# Reading a nanobody interface with a winged helix-turn-helix protein

The target, a winged helix-turn-helix domain-containing protein from Nitrospirota: MKPRVSWDTLVRGNSEGRAMVDEQTIEDRIIETVSRSPGCLIEELALECPGLTWNQVFLAVDRLSRTGQLLLSRKGPGVYAVRVAAP

The starting nanobody: QLQLQESGPGLVKPSETLSLTCTVSGGSISNGDYVWGWIRQPPGKGLEWIGHILSSGMTGYNPSLENRVTISVDTSKNQFSLKLSSVTAADTAVYYCARSTGYGRSPGDFDVRGQGTLVTVSS

The predicted pose of the binder on its target:
């Protein structure tokens, strides 16, 4: 089981870039990032997406899961691993 | 106008479970564009994020609390809830339910919140 990202790290690590990112590119970036790191935790994914807020990542993962593009595996209370769904 | 209202017992005994419900009016909790959460403020301290939930049931919790906290949603009642188990005096605080958009910078950034309810943990 991977160690959890600390609350302080999560808040500070994702606050640096406020790049303008449209919704098309949010989901594309998340899919591309997850493709490179299958089974990463959502909080790890958020740290690898500079310019996106935690809420943007969290809501986008939820949307992609509901459309069948990502698969979630619950690893514990509030802890989810993600991977790209097979075609 | 969106309103959030906390309800639940104001007094909880040590070792028991704190249980609160947030009733949402003037808007729908089923709207997938929002994050619904719980924060608290212990006496004389700053705000602490407890956790949040999406209408899908997907949750995020403060790691310091995650082994004691459960947040759930009931979209048919337009409500979401907090359960915090094994409470101690350190859990005495004003508890708020809240909503956030996708533009919050962190899990604890909420744009609308209720008026808050004091929960005291005492023998």

The site centres on a target helix carrying W54, N55, F58, L59 and D62, flanked by target W7 and the loop and strand from P77 to Y80. Numbering is sequential along each chain, and residues belong to the nanobody unless identified as the target's. All structures and outcomes here are computed predictions, not laboratory measurements. Each mutant is compared with its parent, the best design so far.

## R105E and P107G

What happens when CDR3 has a charge reversed and a proline removed? The mutant ranks about level with the parent, which stays. Position 105 leaves target S15 and the like-charged R18, while G107 trades packing against target W7 and W54 for a backbone hydrogen bond to target T53. The pose shifts, and gains and losses may cancel.

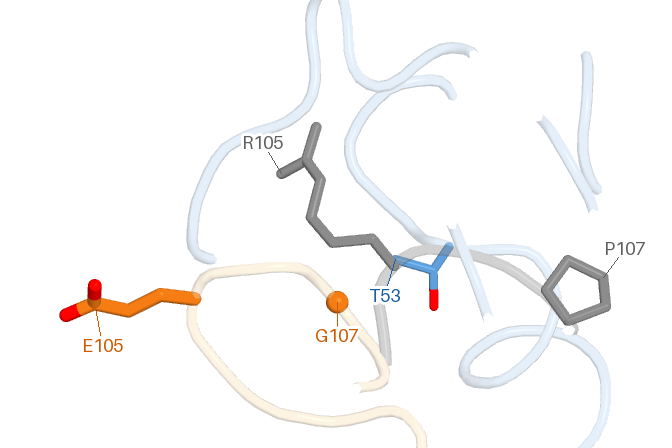
P107G and R105E near target T53, with the parent laid onto the new pose; old side chains are gray, new ones orange and target residues blue. Here and below, any dashes link polar atoms that lie close in one sampled model; a bond that most other predictions lack is treated as absent in the text.

## T101D and Y103E

How do two acidic substitutions in CDR3 fare? Predicted affinity increases, and this mutant becomes the parent. Before and after, position 101 only grazes target L59, and position 103 target T53 and Q56. The contacts do not explain the gain.

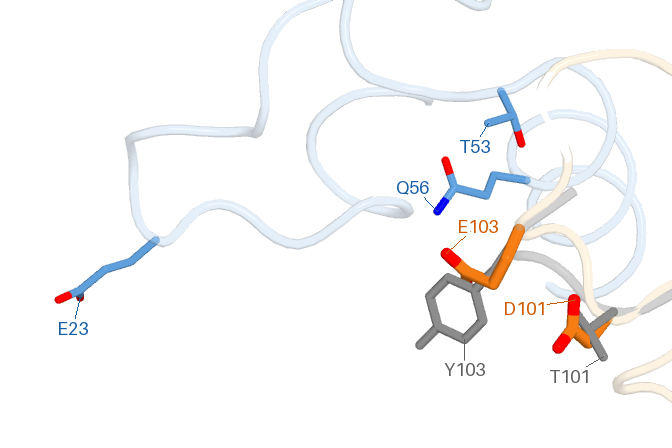
Y103E and T101D with target E23, T53 and Q56.

## T59A and G102P

What comes of alanine in CDR2 and proline in CDR3? The result is a better predicted binder, and both are carried forward. A59 loses threonine's side-chain hydrogen bond to target Y80 but keeps the backbone one. P102 gives up a backbone bond to target T53, while D101 gains one to target N55. Proline may favor a useful loop shape, though its effect is not isolated.

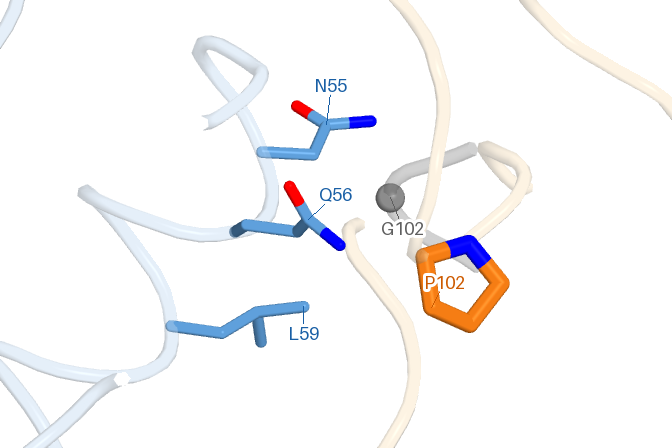
G102P beside target N55, Q56 and L59.

## Y34L and P107D

Does it matter if CDR1 takes a leucine and CDR3 another aspartate? Predicted affinity hardly moves, so the parent stands. Position 34 remains peripheral, and D107 swaps contact with target W7 and W54 for a backbone bond to target T53. In the shifted pose, a salt bridge from D33 to target R63 may help offset V35's lost contact with target L59.

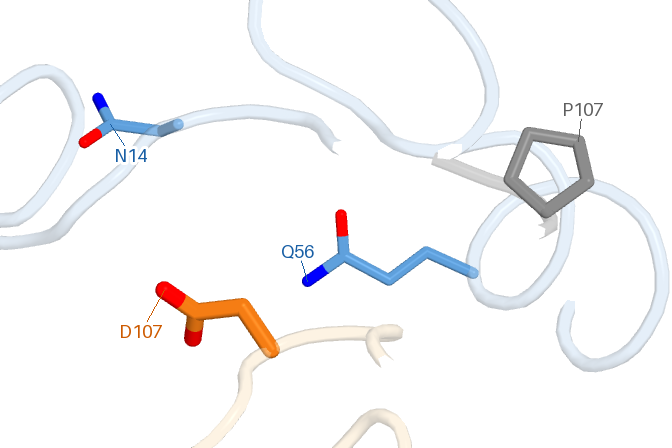
P107D with target N14 and Q56, the parent superposed on the new pose.

## Y34W and V35I

What if two CDR1 neighbours grow larger? The pair is predicted to be harmless but is not kept. W34 skims target L59 as tyrosine does, and I35 rests against target N55 and L59 like valine, so the added bulk finds no new partner.

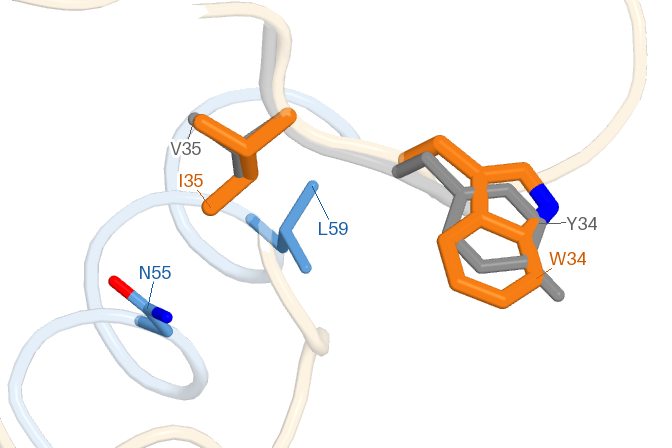
V35I and Y34W beside target N55 and L59.

## D33A and Y61R

How does the design respond to losing a CDR1 acid and gaining a CDR2 arginine? It ranks far lower and is dropped. In the parent, D33 only brushes target L59, whereas Y61 lies against target P77 and G78. The mutant cannot be placed reliably, so losing the ring's fit against this loop is a plausible but unproven cause.

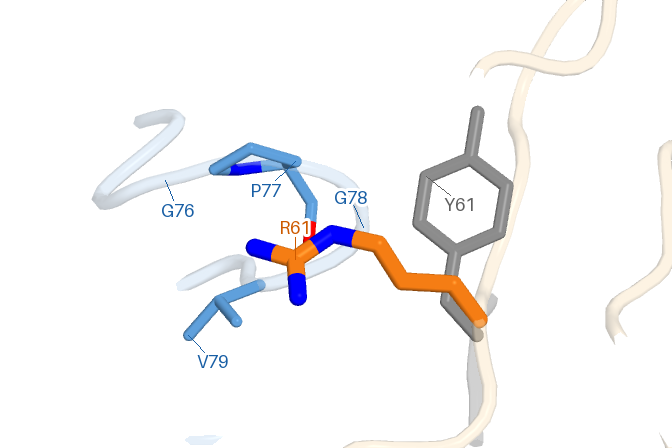
Y61R with target G76, P77, G78 and V79, the mutant laid onto the parent's pose.

## M58R and R105S

What follows when CDR2 gains an arginine and CDR3 loses one? Predicted affinity decreases sharply, and the parent stays. R58 forms a salt bridge with target D62 and still touches target F58 and Y80, but the pose shifts and A59 loses its backbone bond to target Y80. Position 105 has little contact to lose, so the likelier problem is charge in methionine's largely nonpolar niche.

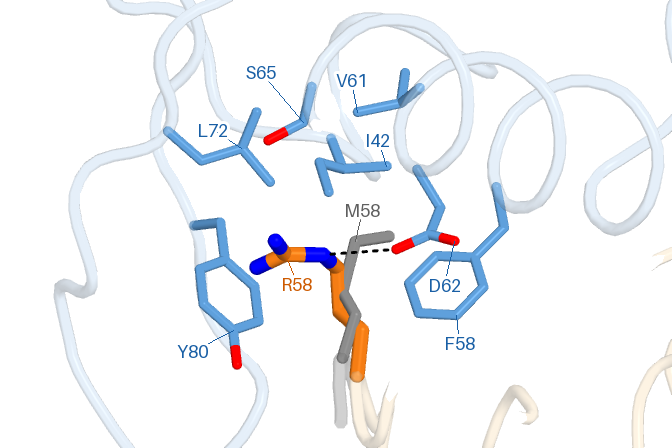
M58R among target I42, F58, V61, D62, S65, L72 and Y80.

## G32D and P102E

What is the effect of adding an acid to both CDR1 and CDR3? The mutant ranks higher and takes over as parent. D32 makes a salt bridge to target R66, which glycine cannot. Unlike the loosely touching proline, E102 lies against target Q56 and bonds through its backbone to target T53. G104 and R105 also gain backbone bonds to target N55 and W54, respectively. Either substitution, or both, could drive the gain.

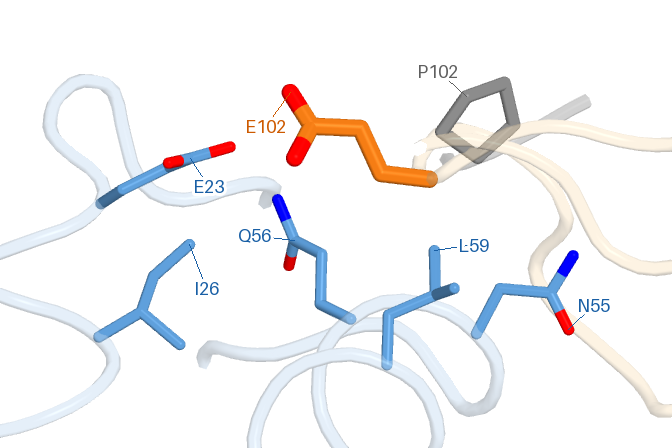
P102E with target E23, I26, N55, Q56 and L59.

## Y61K and S106A

How do lysine in CDR2 and alanine in CDR3 perform? They give a far poorer predicted binder, with no dependable pose, and are discarded. The parent's S106 touches target V11, and its Y61 covers target P77 and G78. This second setback on replacing Y61 suggests the ring matters, though neither mutant changes it alone.

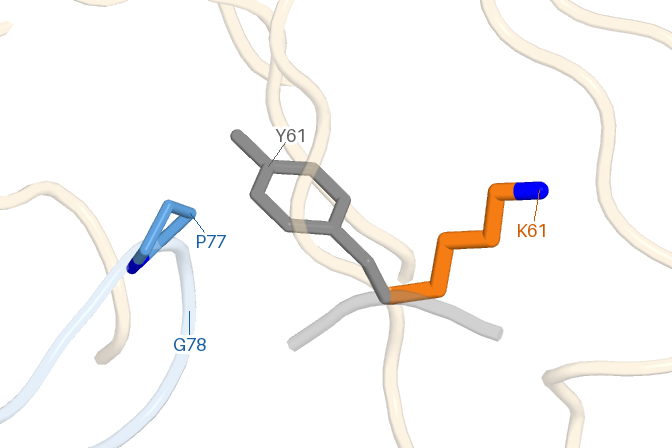
Y61K beside target P77 and G78.

## S56E and E103A

What if glutamate is added to CDR2 and removed from CDR3? The combination is predicted to be very harmful and is not retained. Serine's hydrogen bond to target D62 disappears, and E56 leans on target R66 instead. Position 103 still only grazes target T53. An acid near target D62 may be unfavorable, and losing E103's charge may also contribute.

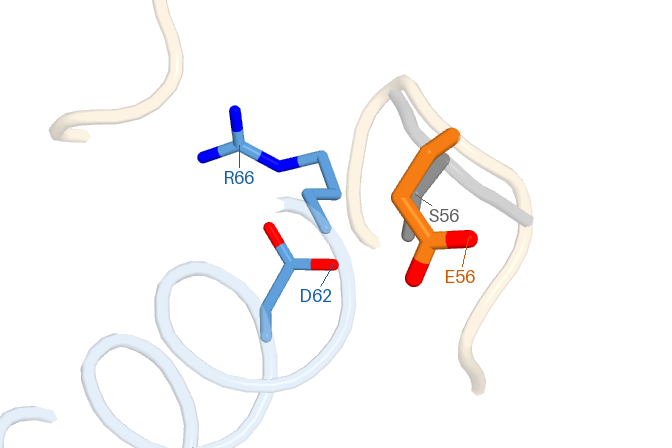
S56E with target D62 and R66.

## S56R and G60L

Where do two larger CDR2 residues leave the design? It ranks lower, so the parent holds. R56 replaces the hydrogen bond to target D62 with a salt bridge but approaches the positive target R66. L60 reaches target I42, W54, F58 and Y80, where glycine makes little contact. Repulsion or crowding may outweigh these additions.

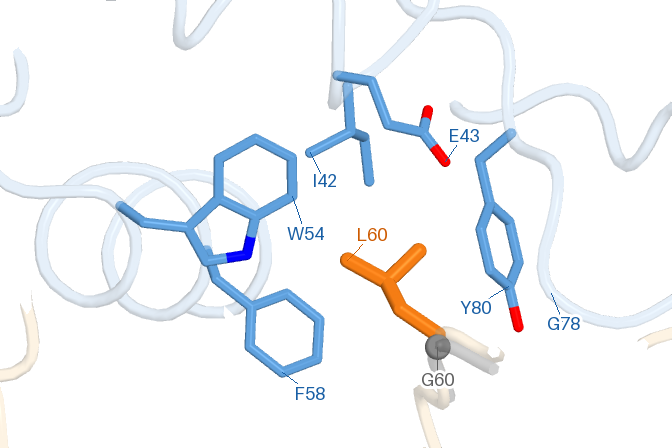
G60L among target I42, E43, W54, F58, G78 and Y80.

## E102L and E103I

What happens when two CDR3 glutamates turn hydrophobic? A large decrease in predicted affinity rules the mutant out. In the parent, E102 engages target T53 and Q56, while E103 is marginal. No trustworthy pose emerges to show new contacts, but this stretch of loop may prefer polar or acidic side chains.

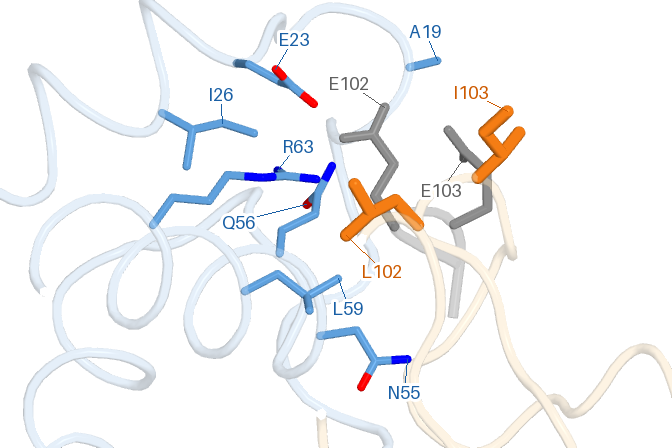
E102L and E103I with target A19, E23, I26, N55, Q56, L59 and R63.

## H52W and D109H

How does tryptophan in CDR2 fare alongside histidine in CDR3? This mutant ranks far below the parent and is set aside. H52 nestles against target W54 and F58, whereas W52 scarcely reaches the latter, perhaps because the larger ring does not fit. Position 109 loses a faint contact with target N55, and R105 loses its backbone bond to target W54.

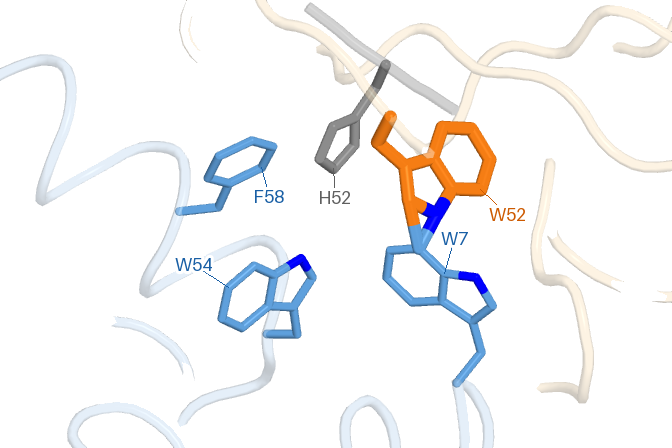
H52W beside target W7, W54 and F58.

## V35L and P107H

What do leucine in CDR1 and histidine in CDR3 change? The ranking is essentially unchanged, and neither is adopted. L35 adds target N55 to its contact with target L59, while H107 keeps target W54 but loses target W7. A new hydrogen bond from H52 to target W54 may help compensate for backbone bonds lost at G104 and R105.

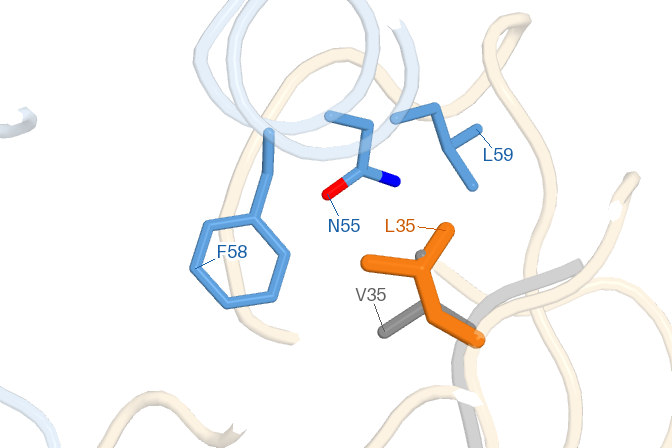
V35L with target N55, F58 and L59.

## A59M and G104T

What results from enlarging small residues in CDR2 and CDR3? Predicted affinity decreases, leaving the parent in place. M59 preserves the backbone bond to target Y80. T104, however, loses glycine's bonds to target T53 and N55, and R105 loses its bond to target W54. Threonine may distort the loop, at a cost that a new salt bridge from E102 to target R63 does not repay.

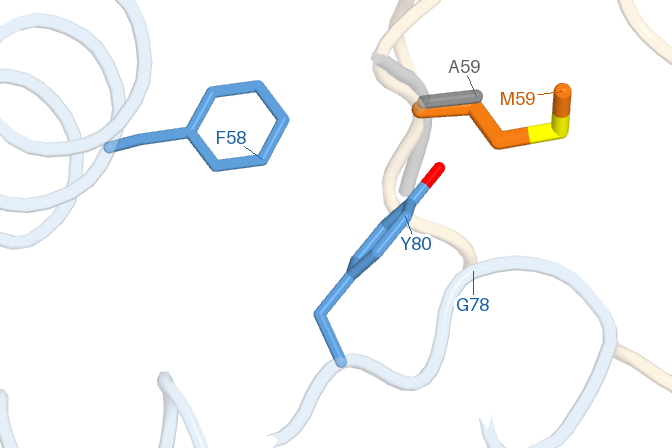
A59M near target F58, G78 and Y80.

## V35T and E102G

What if CDR1 takes a threonine and CDR3 regains a glycine? The mutant is a much poorer predicted binder and is not kept. T35 still touches target L59, and G102 retains the backbone bond to target T53, but its packing against target Q56 is gone. D101 and G104 each lose a backbone bond as well. A looser loop or a more polar position 35 could be responsible.

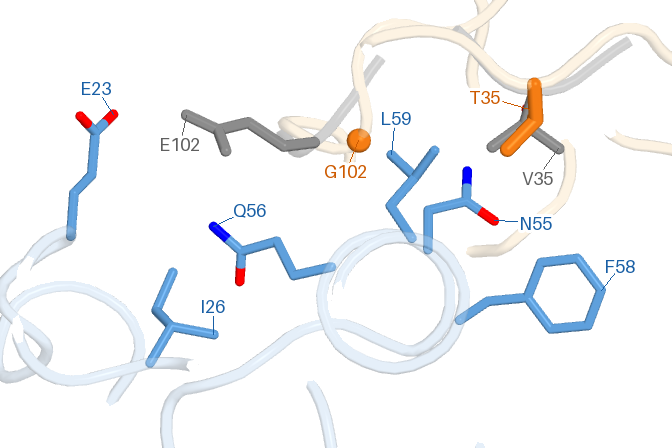
E102G and V35T with target E23, I26, N55, Q56, F58 and L59.

## G32D, T59A, T101D, G102E and Y103E together

The best design carries these substitutions, ranks far higher than the start and has a confidently predicted interface: QLQLQESGPGLVKPSETLSLTCTVSGGSISNDDYVWGWIRQPPGKGLEWIGHILSSGMAGYNPSLENRVTISVDTSKNQFSLKLSSVTAADTAVYYCARSDEEGRSPGDFDVRGQGTLVTVSS

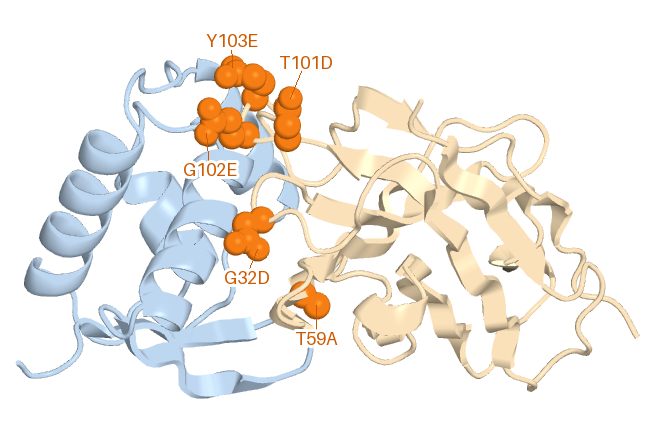
The final complex, with the target pale blue, the nanobody pale orange and side chains that differ from the start as orange spheres.

In CDR2, the predictions favor nonpolar L54 and M58 against target F58, a modestly sized H52 beside target W54, aromatic Y61 on target P77 and G78, and small, polar S56 bonding to target D62. Position 59 holds target Y80 through its backbone, so alanine suffices. Framework W49 and E66 meet target W7 and R4, although they, like L54, are never varied.

In CDR1, they favor an acid at 32 facing target R66 and an aliphatic residue at 35 against target L59. In CDR3, they favor acids at 101 to 103 and glycine at 104, with the backbone bonding along target T53 to N55. Positions 34 and 107 appear tolerant.

Because the substitutions come in pairs, these preferences are inferences. With that caution, the predictions argue against positive charge at 58 or 61, long charged residues at 56, extra bulk at 52 or 104, and a hydrophobic pair at 102 and 103.